Designing an antibody Fv against an ArsR/SmtB family transcription factor

The target is an ArsR/SmtB family transcription factor from Microbacterium, possibly a single domain of it.

Target sequence: MPGFVPTPLGENVEAAIDILGNRIRVAILGYLQAHGPALRGEIATALGLVPGTVSSQLGVLLDAGVITTDPPAEQIRPGSRVRYVAVPERIDHLYLTLGQALGVTVDR

Starting Fv: VH: EVQLVESGGGLVQPGGSLRLSCAASGYTFPTDIIHWVRQAPGKGLEWIGGISPTFRFTIFSPKFKGRFTISADTSKNTAYLQMNSLRAEDTAVYYCARGNSYYGFYYWGQGTLVTVSS VL: DIQMTQSPSSLSASVGDRVTITCRASSSNVNNYVHWYQQKPGKAPKLLIYSNSNLASGVPSRFSGSRSGTDFTLTISSLQPEDFATYYCQQRYLPGSVYTFGQGTKVEIK

Computed backbone of the complex, before any changes:
């Protein structure tokens, strides 16, 4: 089959595919939404993941705006106990954006 | 210093339109939403909607979707509330606020009054 | 949709009293992202408590938030003269991104 590169789908559709199309990212988001703010170690233990993998994935999720931290990033110091927090507005936005791209969208 | 300043309020006739501005300054978190909240005289707070300038999406109360729209100009660090087909019951102080669902609305402007009257 | 029913609508209390204000969610499918605001006449609201129990910056420790089931409670452990205000709870509807405020509780100092 010849190589095909589809036309770019727009920033938010591409973000939805990248974040919601990854098993580990969805598992982390689902965990945080179900259990509330959590330390990296708690996420790793709950999901049976290596801590380095969780750290890497949390970085991607932070950059996409689907999670944030408590305390806020500018207040983090060495020794801080950082909890990761789901951002439902952005998660819902990516979910609905993917639905709209598929033609399955309900206005909210 | 973090500051939100609303502007554009005033007297408008029923059926008219008005655009409010919310100029933001200071540091913002990537997940922050700029929200619009109104308060009719002697009444409670009513959320209208908000915008994420960073991720370029809006959220709306179903009550206001269609008549009101929200936009932002990131080069000016400003959010806008466009209000169309105004009615007397839209008379209120309009606030902008900054925050998200976890941290709440932790910064508020001082509000701008919109009066819809003939 | 989840609704927040705030009670009481108003109350009068003396300086030093313990005051409680309750917001009840209409559904058990509610998270801890319930916030409390204080508003004084002619002023913008001020965040007191975020996500049920976290004290916002600069807020006195006499303010606290707690939850029992679908009931969220703001407590002022010892009412001060400056606490004369209207208090609002706020919740984001889940799923979705629709915010709602309770109707408010006016606290008057006797």
């Amino acid at each position: 089959m010849p190589g095909f590169v589809p036309t770019p789908l727009g920033e938010n559709v591409e973000a939805a595919i990248d974040i919601l199309g990854n098993r580990i990212r969805v598992a982390i988001l689902g965990y945080l939404q179900a259990h509330g703010p959590a330390l990296r170690g708690e996420i790793a233990t709950a999901l049976g993941l290596v801590p380095g993998t969780v750290s890497s994935q949390l970085g991607v999720l932070l950059d996409a705006g689907v999670i944030t931290t408590d305390p806020p990033a500018e207040q983090i110091r060495p020794g801080s106990r950082v909890r990761y927090v789901a951002v439902p507005e952005r998660i819902d936005h990516l979910y609905l954006t993917l639905g709209q791209a598929l033609g399955v969208t309900v206005d909210r | 210093e973090v500051q939100l300043v609303e502007s554009g309020g005033g007297l408008v006739q029923p059926g008219g339109s008005l655009r409010l501005s919310c100029a933001a300054s200071g540091y913002t978190f990537p997940t922050d939403i700029i929200h619009w909240v109104r308060q009719a005289p002697g009444k409670g707070l009513e959320w209208i909607g908000g915008i994420s300038p960073t991720f370029r999406f809006t959220i709306f109360s179903p009550k206001f979707k269609g008549r009101f729209t929200i936009s932002a100009d990131t080069s000016k660090n400003t959010a806008y509330l466009q209000m169309n087909s105004l009615r007397a019951e839209d008379t209120a102080v309009y606030y902008c606020a900054r925050g998200n669902s976890y941290y709440g609305f932790y910064y508020w402007g001082q509000g701008t009054l919109v009066t819809v009257s003939s | 949709d989840i609704q927040m029913t705030q009670s009481p609508s108003s109350l009068s209390a003396s300086v030093g009293d313990r005051v409680t204000i309750t917001c009840r969610a209409s559904s058990s499918n509610v998270n801890n992202y319930v916030h409390w605001y204080q508003q004084k006449p002619g002023k913008a609201p001020k965040l007191l408590i975020y996500s049920n129990s976290n004290l916002a910056s600069g807020v006195p420790s006499r303010f606290s938030g707690s939850r029992s089931g679908t009931d969220f409670t703001l407590t002022i452990s010892s009412l001060q003269p400056e606490d004369f205000a209207t208090y609002y709870c706020q919740q984001r509807y889940l799923p979705g991104s629709v915010y709602t405020f309770g109707q408010g509780t006016k606290v008057e100092i006797k």

Each chain is numbered sequentially, without an antibody numbering scheme. Binder residues carry the label VH or VL, and unlabelled residues belong to the target. All structures and binding effects described here are computed, and only experiments could confirm them.

The starting design sits across the target's strands and neighboring helices. In CDR-H1, VH Y27 and VH F29 lie against E74, and VH T31 against G65 and V87. In CDR-H2, VH F55 covers A64, G65 and R90, while VH F57 rests on E89, R90 and H93. CDR-H3 places VH Y102 and VH Y103 around D70. VH S101 and VL Y99 hydrogen-bond to E89, VL Y33 meets P88, and VL R92 forms a salt bridge with D92. This Fv is the first working design, and each mutant is built from and compared with the working design of the moment.

Mutant 1. VL G96Q leaves predicted binding essentially unchanged. The glycine's backbone hydrogen bond to D92 gives way to glutamine packing against R108, and the salt bridge from framework residue VH K65 to D107 disappears. Either these changes balance or this edge of the interface contributes little. The edit is not kept.

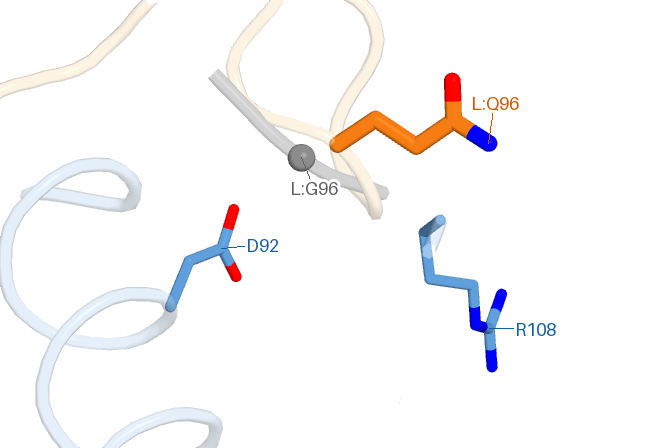
VL G96Q beside target D92 and R108, with the old side chain gray, the new one orange and target residues blue. These views use one predicted model apiece and draw its polar contacts as dashes; only those that persist from model to model count as bonds in the text.

Mutant 2. VH F55I/S101Y/Y102K is far inferior by the score. The original residues cover A64, G65 and R90, hydrogen-bond to E89, and lie across P37, D70 and V85, respectively. The mutant cannot be placed reliably on the target, so its contacts are unknown. Removing two rings while enlarging a small residue may disturb the fit, but no single edit can be blamed.

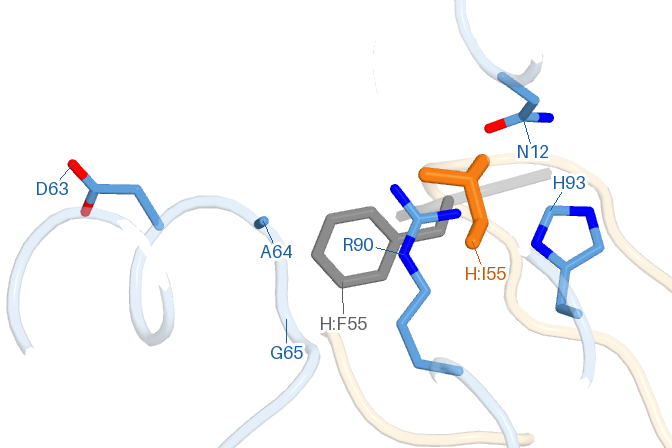
VH F55I, laid onto the working design's pose, near target A64, G65 and R90.

Mutant 3. With VH F55L/Y103M and VL Y93E, predicted binding is reduced. VH L55 still covers A64, G65 and R90, but the backbone hydrogen bond to N12 is gone. VH M103 keeps the packing on D70 and P72, yet has no hydroxyl to bond with the T69 backbone. VL position 93 makes no lasting contact in either form. The lost hydrogen bonds may contribute, and new contacts from VH I33 and VL Y50 do not rescue the mutant.

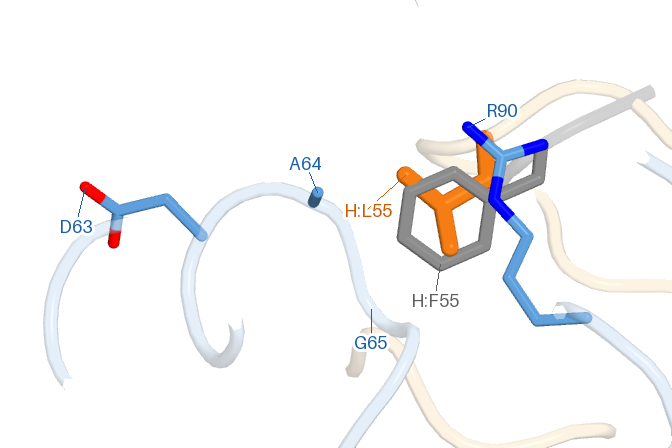
VH F55L with target D63, A64, G65 and R90.

Mutant 4. VH Y27R/F57L with VL G96R greatly reduces predicted binding. These edits remove the ring against E74, the ring on E89, R90 and H93, and the glycine whose backbone bonds to D92. Arginine might seem a natural partner for these acidic residues, but no dependable pose emerges to show such pairing or to separate the edits.

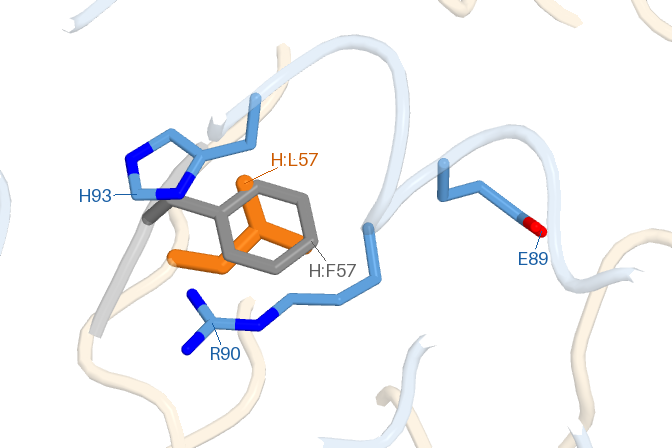
VH F57L with target E89, R90 and H93.

Mutant 5. VH F55E alone is far inferior by the score. The glutamate forms a salt bridge with R90, but gives up the packing on A64 and G65 and the backbone bond to N12. Alanine and glycine present a shallow surface that a flat ring can cover well. An ion pair, which must pay for stripping water from both charges, appears to be a poor substitute.

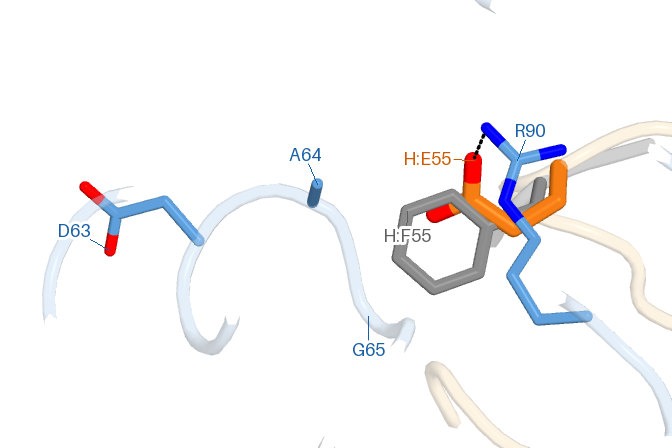
VH F55E with target D63, A64, G65 and R90.

Mutant 6. For VH Y27R/F57R with VL P95A, predicted binding is sharply reduced. The rings that meet E74 and the E89, R90 and H93 patch are replaced, as is the proline whose backbone bonds to R108. The mutant's placement is too uncertain to read contacts from it. An arginine near R90 could be repelled, although the VH Y27R edit shared with mutant 4 is also a suspect.

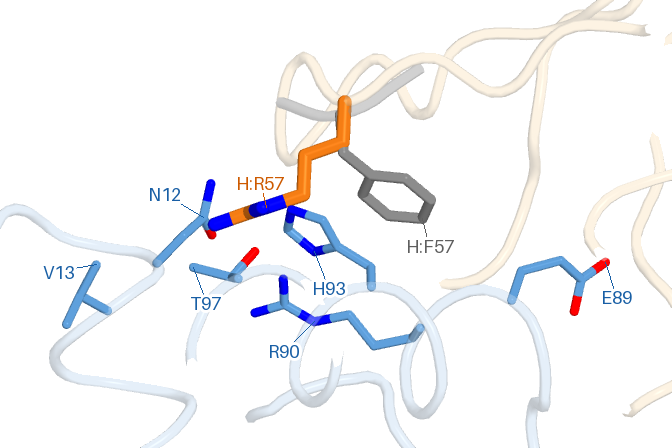
VH F57R, laid onto the working design's pose, near target E89, R90 and H93.

Mutant 7. VH P30K/F57Y/S101A improves predicted binding. VH K30 reaches lightly toward L62 and D63, where proline made no lasting contact. VH Y57 keeps a ring on R90 and H93 but leaves E89. VH A101 gives up the serine's side-chain hydrogen bond to E89, retains the backbone one, and packs against P88. Nearby, VH I33 now meets E89 and VL Y33 bonds to the A86 backbone, while the VH K65 salt bridge is lost. A closer fit around P88 and E89 may explain the gain, though the credit belongs to the set. All three edits enter the working design.

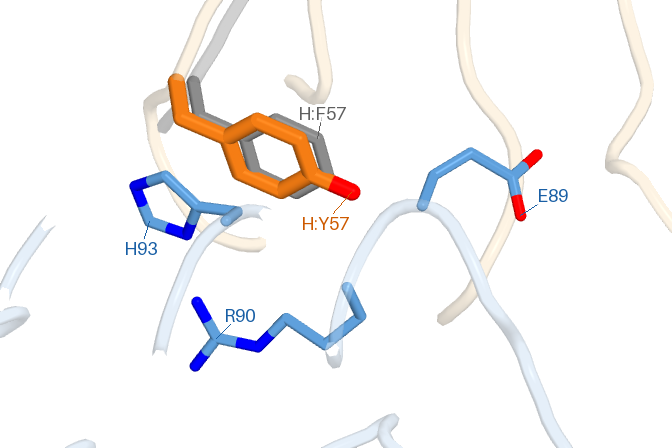
VH F57Y with target E89, R90 and H93.

Mutant 8. By the score, VH I33N/Y57L with VL G96D is far inferior. The edits replace the isoleucine against E89, the ring on R90 and H93, and the glycine whose backbone now bonds to D92 and R108. No trustworthy pose results. Lost packing and an aspartate close to D92 are both possible causes.

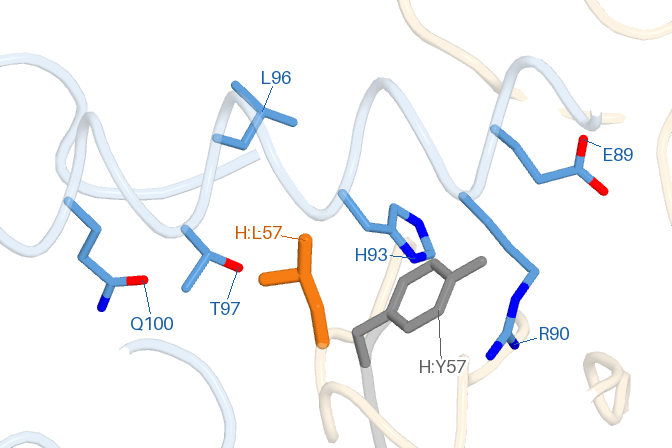
VH Y57L with target E89, R90, H93 and neighboring residues.

Mutant 9. VL R92G is superior by the score. In the working design this arginine packs on P88 but no longer has its original salt bridge. Glycine makes no lasting contact itself, yet the adjacent VL Y93 now packs against P88, E89 and D92 and hydrogen-bonds to D92. The VL G96 bond to D92 and the VL S97 contact with E89 are lost. Removing the long side chain probably gives CDR-L3 the room or flexibility to bring its tyrosine onto the target. The edit joins the working design.

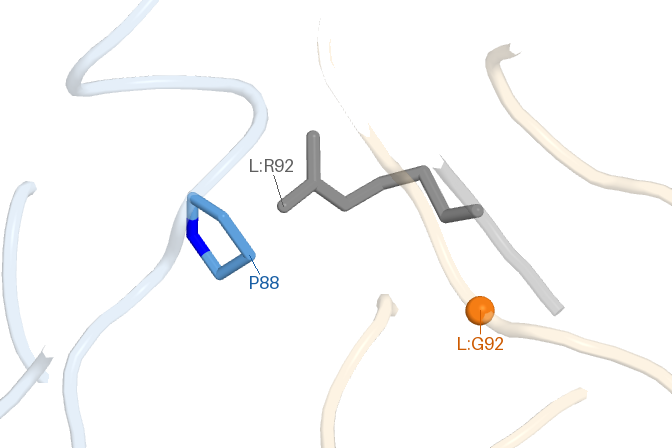
VL R92G beside target P88.

Mutant 10. Predicted binding is greatly reduced by VH Y102H with VL Y33S/Y50L. VH H102 retains the hydrogen bond to D70 and the packing on V85, but no longer reaches P37. VL S33 loses both the A86 backbone bond and the P88 contact, and VL L50 loses a glancing contact with D70. VH T31 also leaves G65, and VH F55 loses its bond to N12. The smaller side chains together seem unable to cover this surface, despite new contacts around E89 and R90.

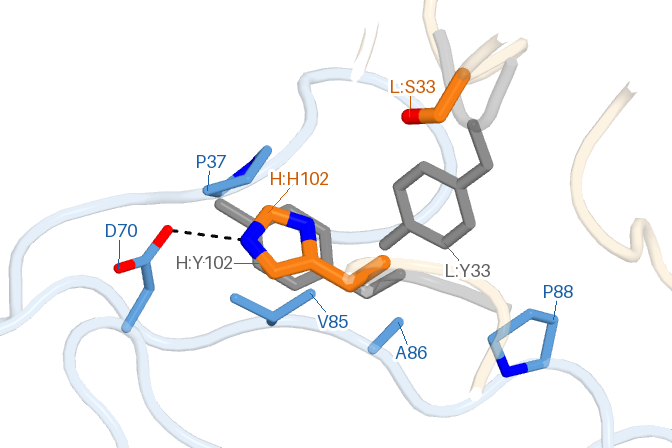
VH Y102H and VL Y33S with target P37, D70, V85, A86 and P88.

Mutant 11. VL P95E scores about level with the working design. The proline packs on D92, whereas the glutamate only brushes R108 and forms no salt bridge. The proline contact therefore seems dispensable, but the edit brings no gain and is not kept.

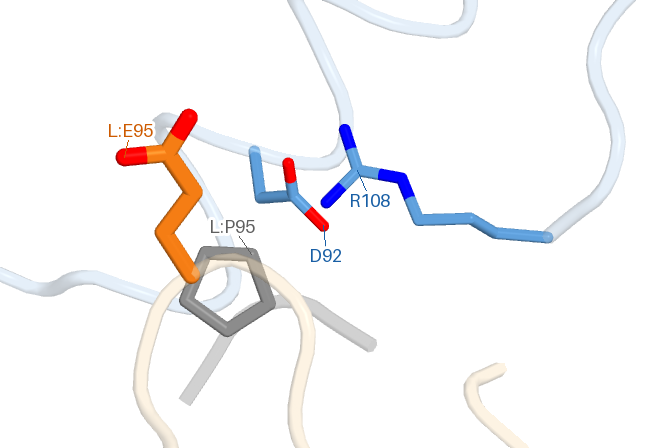
VL P95E with target D92 and R108.

Mutant 12. With VH T31L, predicted binding is practically unchanged. Leucine keeps the contact with G65 but loses V87, and VH F29 comes away from P72. The position appears to tolerate a larger nonpolar side chain without profiting from it, and threonine stays.

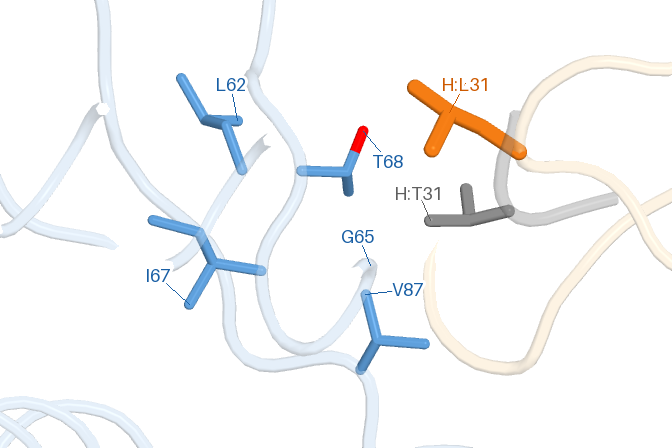
VH T31L with target G65, V87 and neighboring residues.

Mutant 13. VH R56S/Y102R with VL P95Y is far inferior by the score. VH R56 has a salt bridge with E11 in the working design, whereas serine only grazes N12. VH R102 forms a salt bridge with D70 and still meets V85, but loses P37. VL Y95 packs on D92 as proline does. VH Y103 also loses its hold on T69 and D70, and VH F55 its bond to N12. As in mutant 5, a new ion pair does not offset the accompanying losses, though here several edits share responsibility.

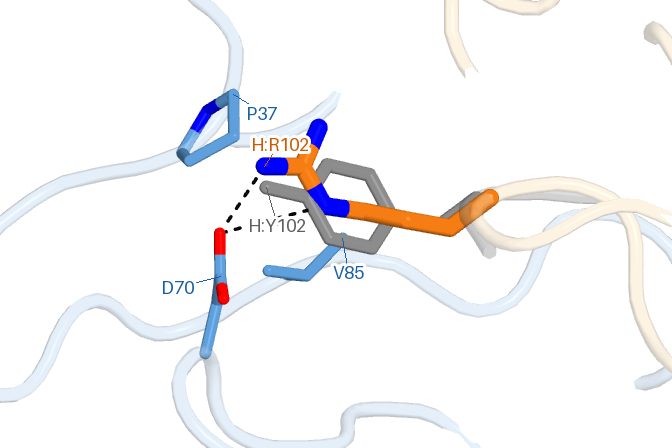
VH Y102R with target P37, D70 and V85.

Mutant 14. VH A101R by itself greatly reduces predicted binding. Arginine keeps the alanine's packing on P88 and backbone bond to E89, but makes no salt bridge to that glutamate. VL Y33 loses its contacts with A86 and P88, and VH R56 its pairing with E11, while VH Y57 and VL G96 gain contacts. The bulky side chain probably crowds its neighbors and shifts the Fv. A need for a small residue here would also fit mutants 2 and 7.

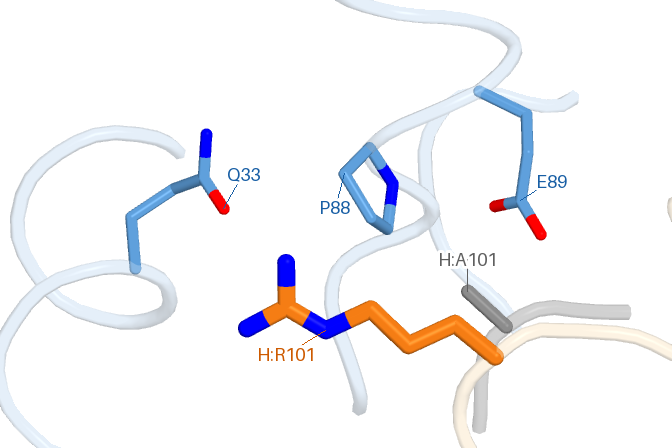
VH A101R with target Q33, P88 and E89.

Mutant 15. For VH Y57F/N100E with VL Y93I, the score is far inferior. VH F57 packs on E89, R90 and H93, as in the starting design. VH N100 lightly touches E89, so glutamate puts a like charge beside it, while also skimming T68 and V87. VL I93 keeps only E89, giving up P88 and the hydrogen bond to D92. Contacts from VH F29, VH T31 and VH F55 are lost too. Charge repulsion and removal of the VL tyrosine are plausible causes, but cannot be separated.

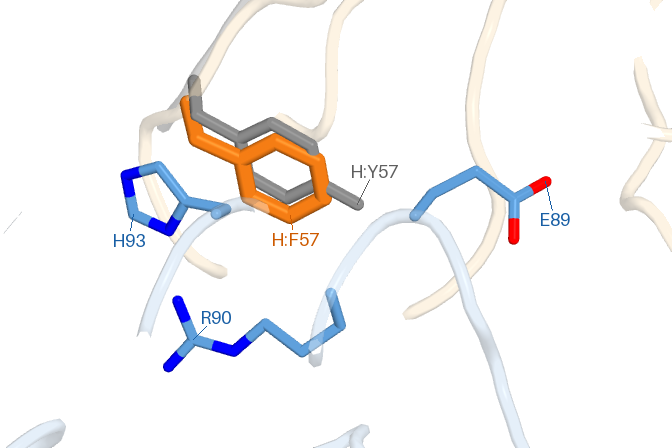
VH Y57F with target E89, R90 and H93.

Mutant 16. VH F55Y with VL Y93D/P95S reduces predicted binding. VH Y55 preserves the phenylalanine's contacts and adds hydrogen bonds to the backbones of D63 and G65. VL D93, however, loses the tyrosine's hold on P88, E89 and D92, and VL S95 only skims D92 and R108. The loss at VL position 93 is the likeliest cause, since aspartate is short and poorly matched to an acidic patch. The effect of VH F55Y alone remains unknown.

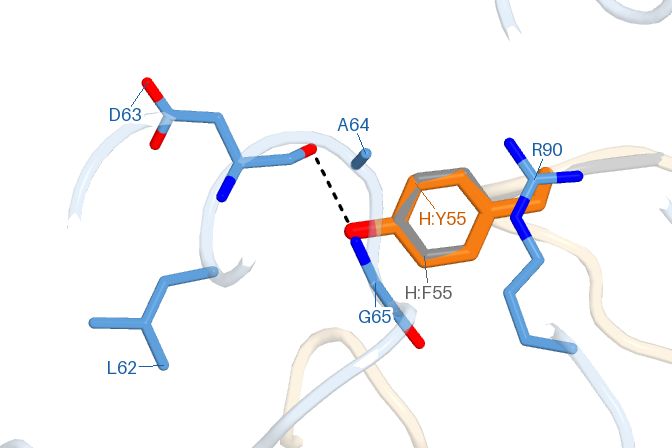
VH F55Y with target D63, A64, G65, R90 and nearby L62.

Mutant 17. VH Y57N is inferior by the score. Asparagine still meets H93 but no longer packs on R90. An aromatic ring offers a broad face to both arginine and histidine, which a short amide probably cannot match. The leucine and arginine mutants at this position are consistent with that reading, although they carry other edits.

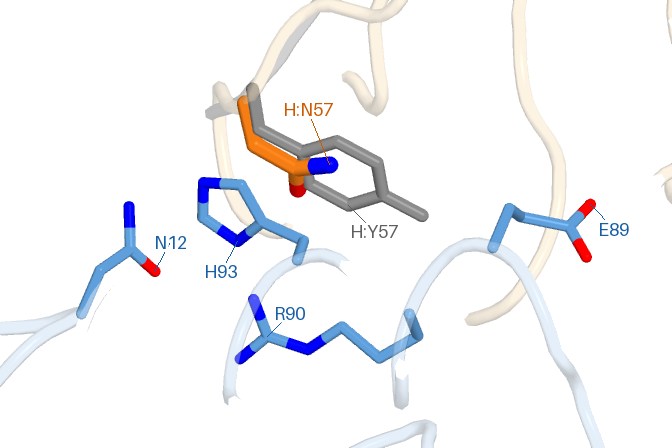
VH Y57N with target N12, E89, R90 and H93.

The best design overall is mutant 9, which carries VH P30K/F57Y/S101A and VL R92G. It is far superior to the starting design by the score, and its interface is predicted with confidence. In the final model, VH K30 forms a salt bridge with D63.

Final Fv: VH: EVQLVESGGGLVQPGGSLRLSCAASGYTFKTDIIHWVRQAPGKGLEWIGGISPTFRYTIFSPKFKGRFTISADTSKNTAYLQMNSLRAEDTAVYYCARGNAYYGFYYWGQGTLVTVSS VL: DIQMTQSPSSLSASVGDRVTITCRASSSNVNNYVHWYQQKPGKAPKLLIYSNSNLASGVPSRFSGSRSGTDFTLTISSLQPEDFATYYCQQGYLPGSVYTFGQGTKVEIK

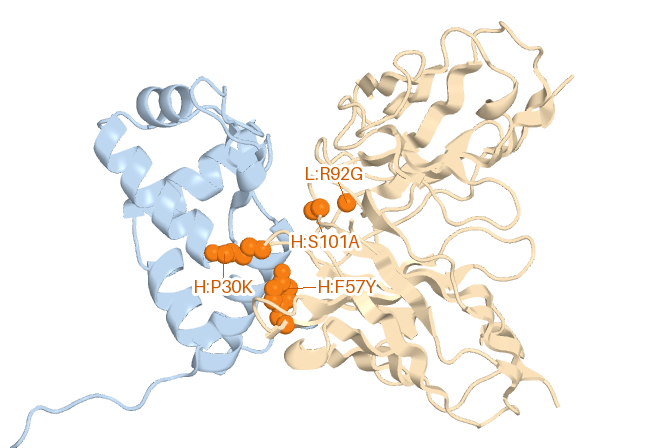
The final complex, with the target pale blue, the binder pale orange and the side chains that differ from the start as orange spheres.

For this target, the predictions favor aromatic side chains spread over its surface: VH F55 on A64, G65 and R90, and a ring at VH position 57 on R90 and H93. They also favor tyrosines that both pack and hydrogen-bond, namely VH Y102 and VH Y103 around D70, VL Y33 at A86 and P88, and VL Y93 at P88, E89 and D92, although these were replaced only alongside other edits. Small residues are preferred at VH position 101 and VL position 92, apparently leaving room for the VL tyrosines. VH I33 and VL Y99 complete the contact with E89, and VH K30 and VH R56 pair with D63 and E11. VH T31, VL P95 and VL G96 each tolerate a substitution without gain. The predictions argue against trading a well-seated ring for a salt bridge, shortening VH position 57 to a small polar residue, or putting bulk at VH position 101.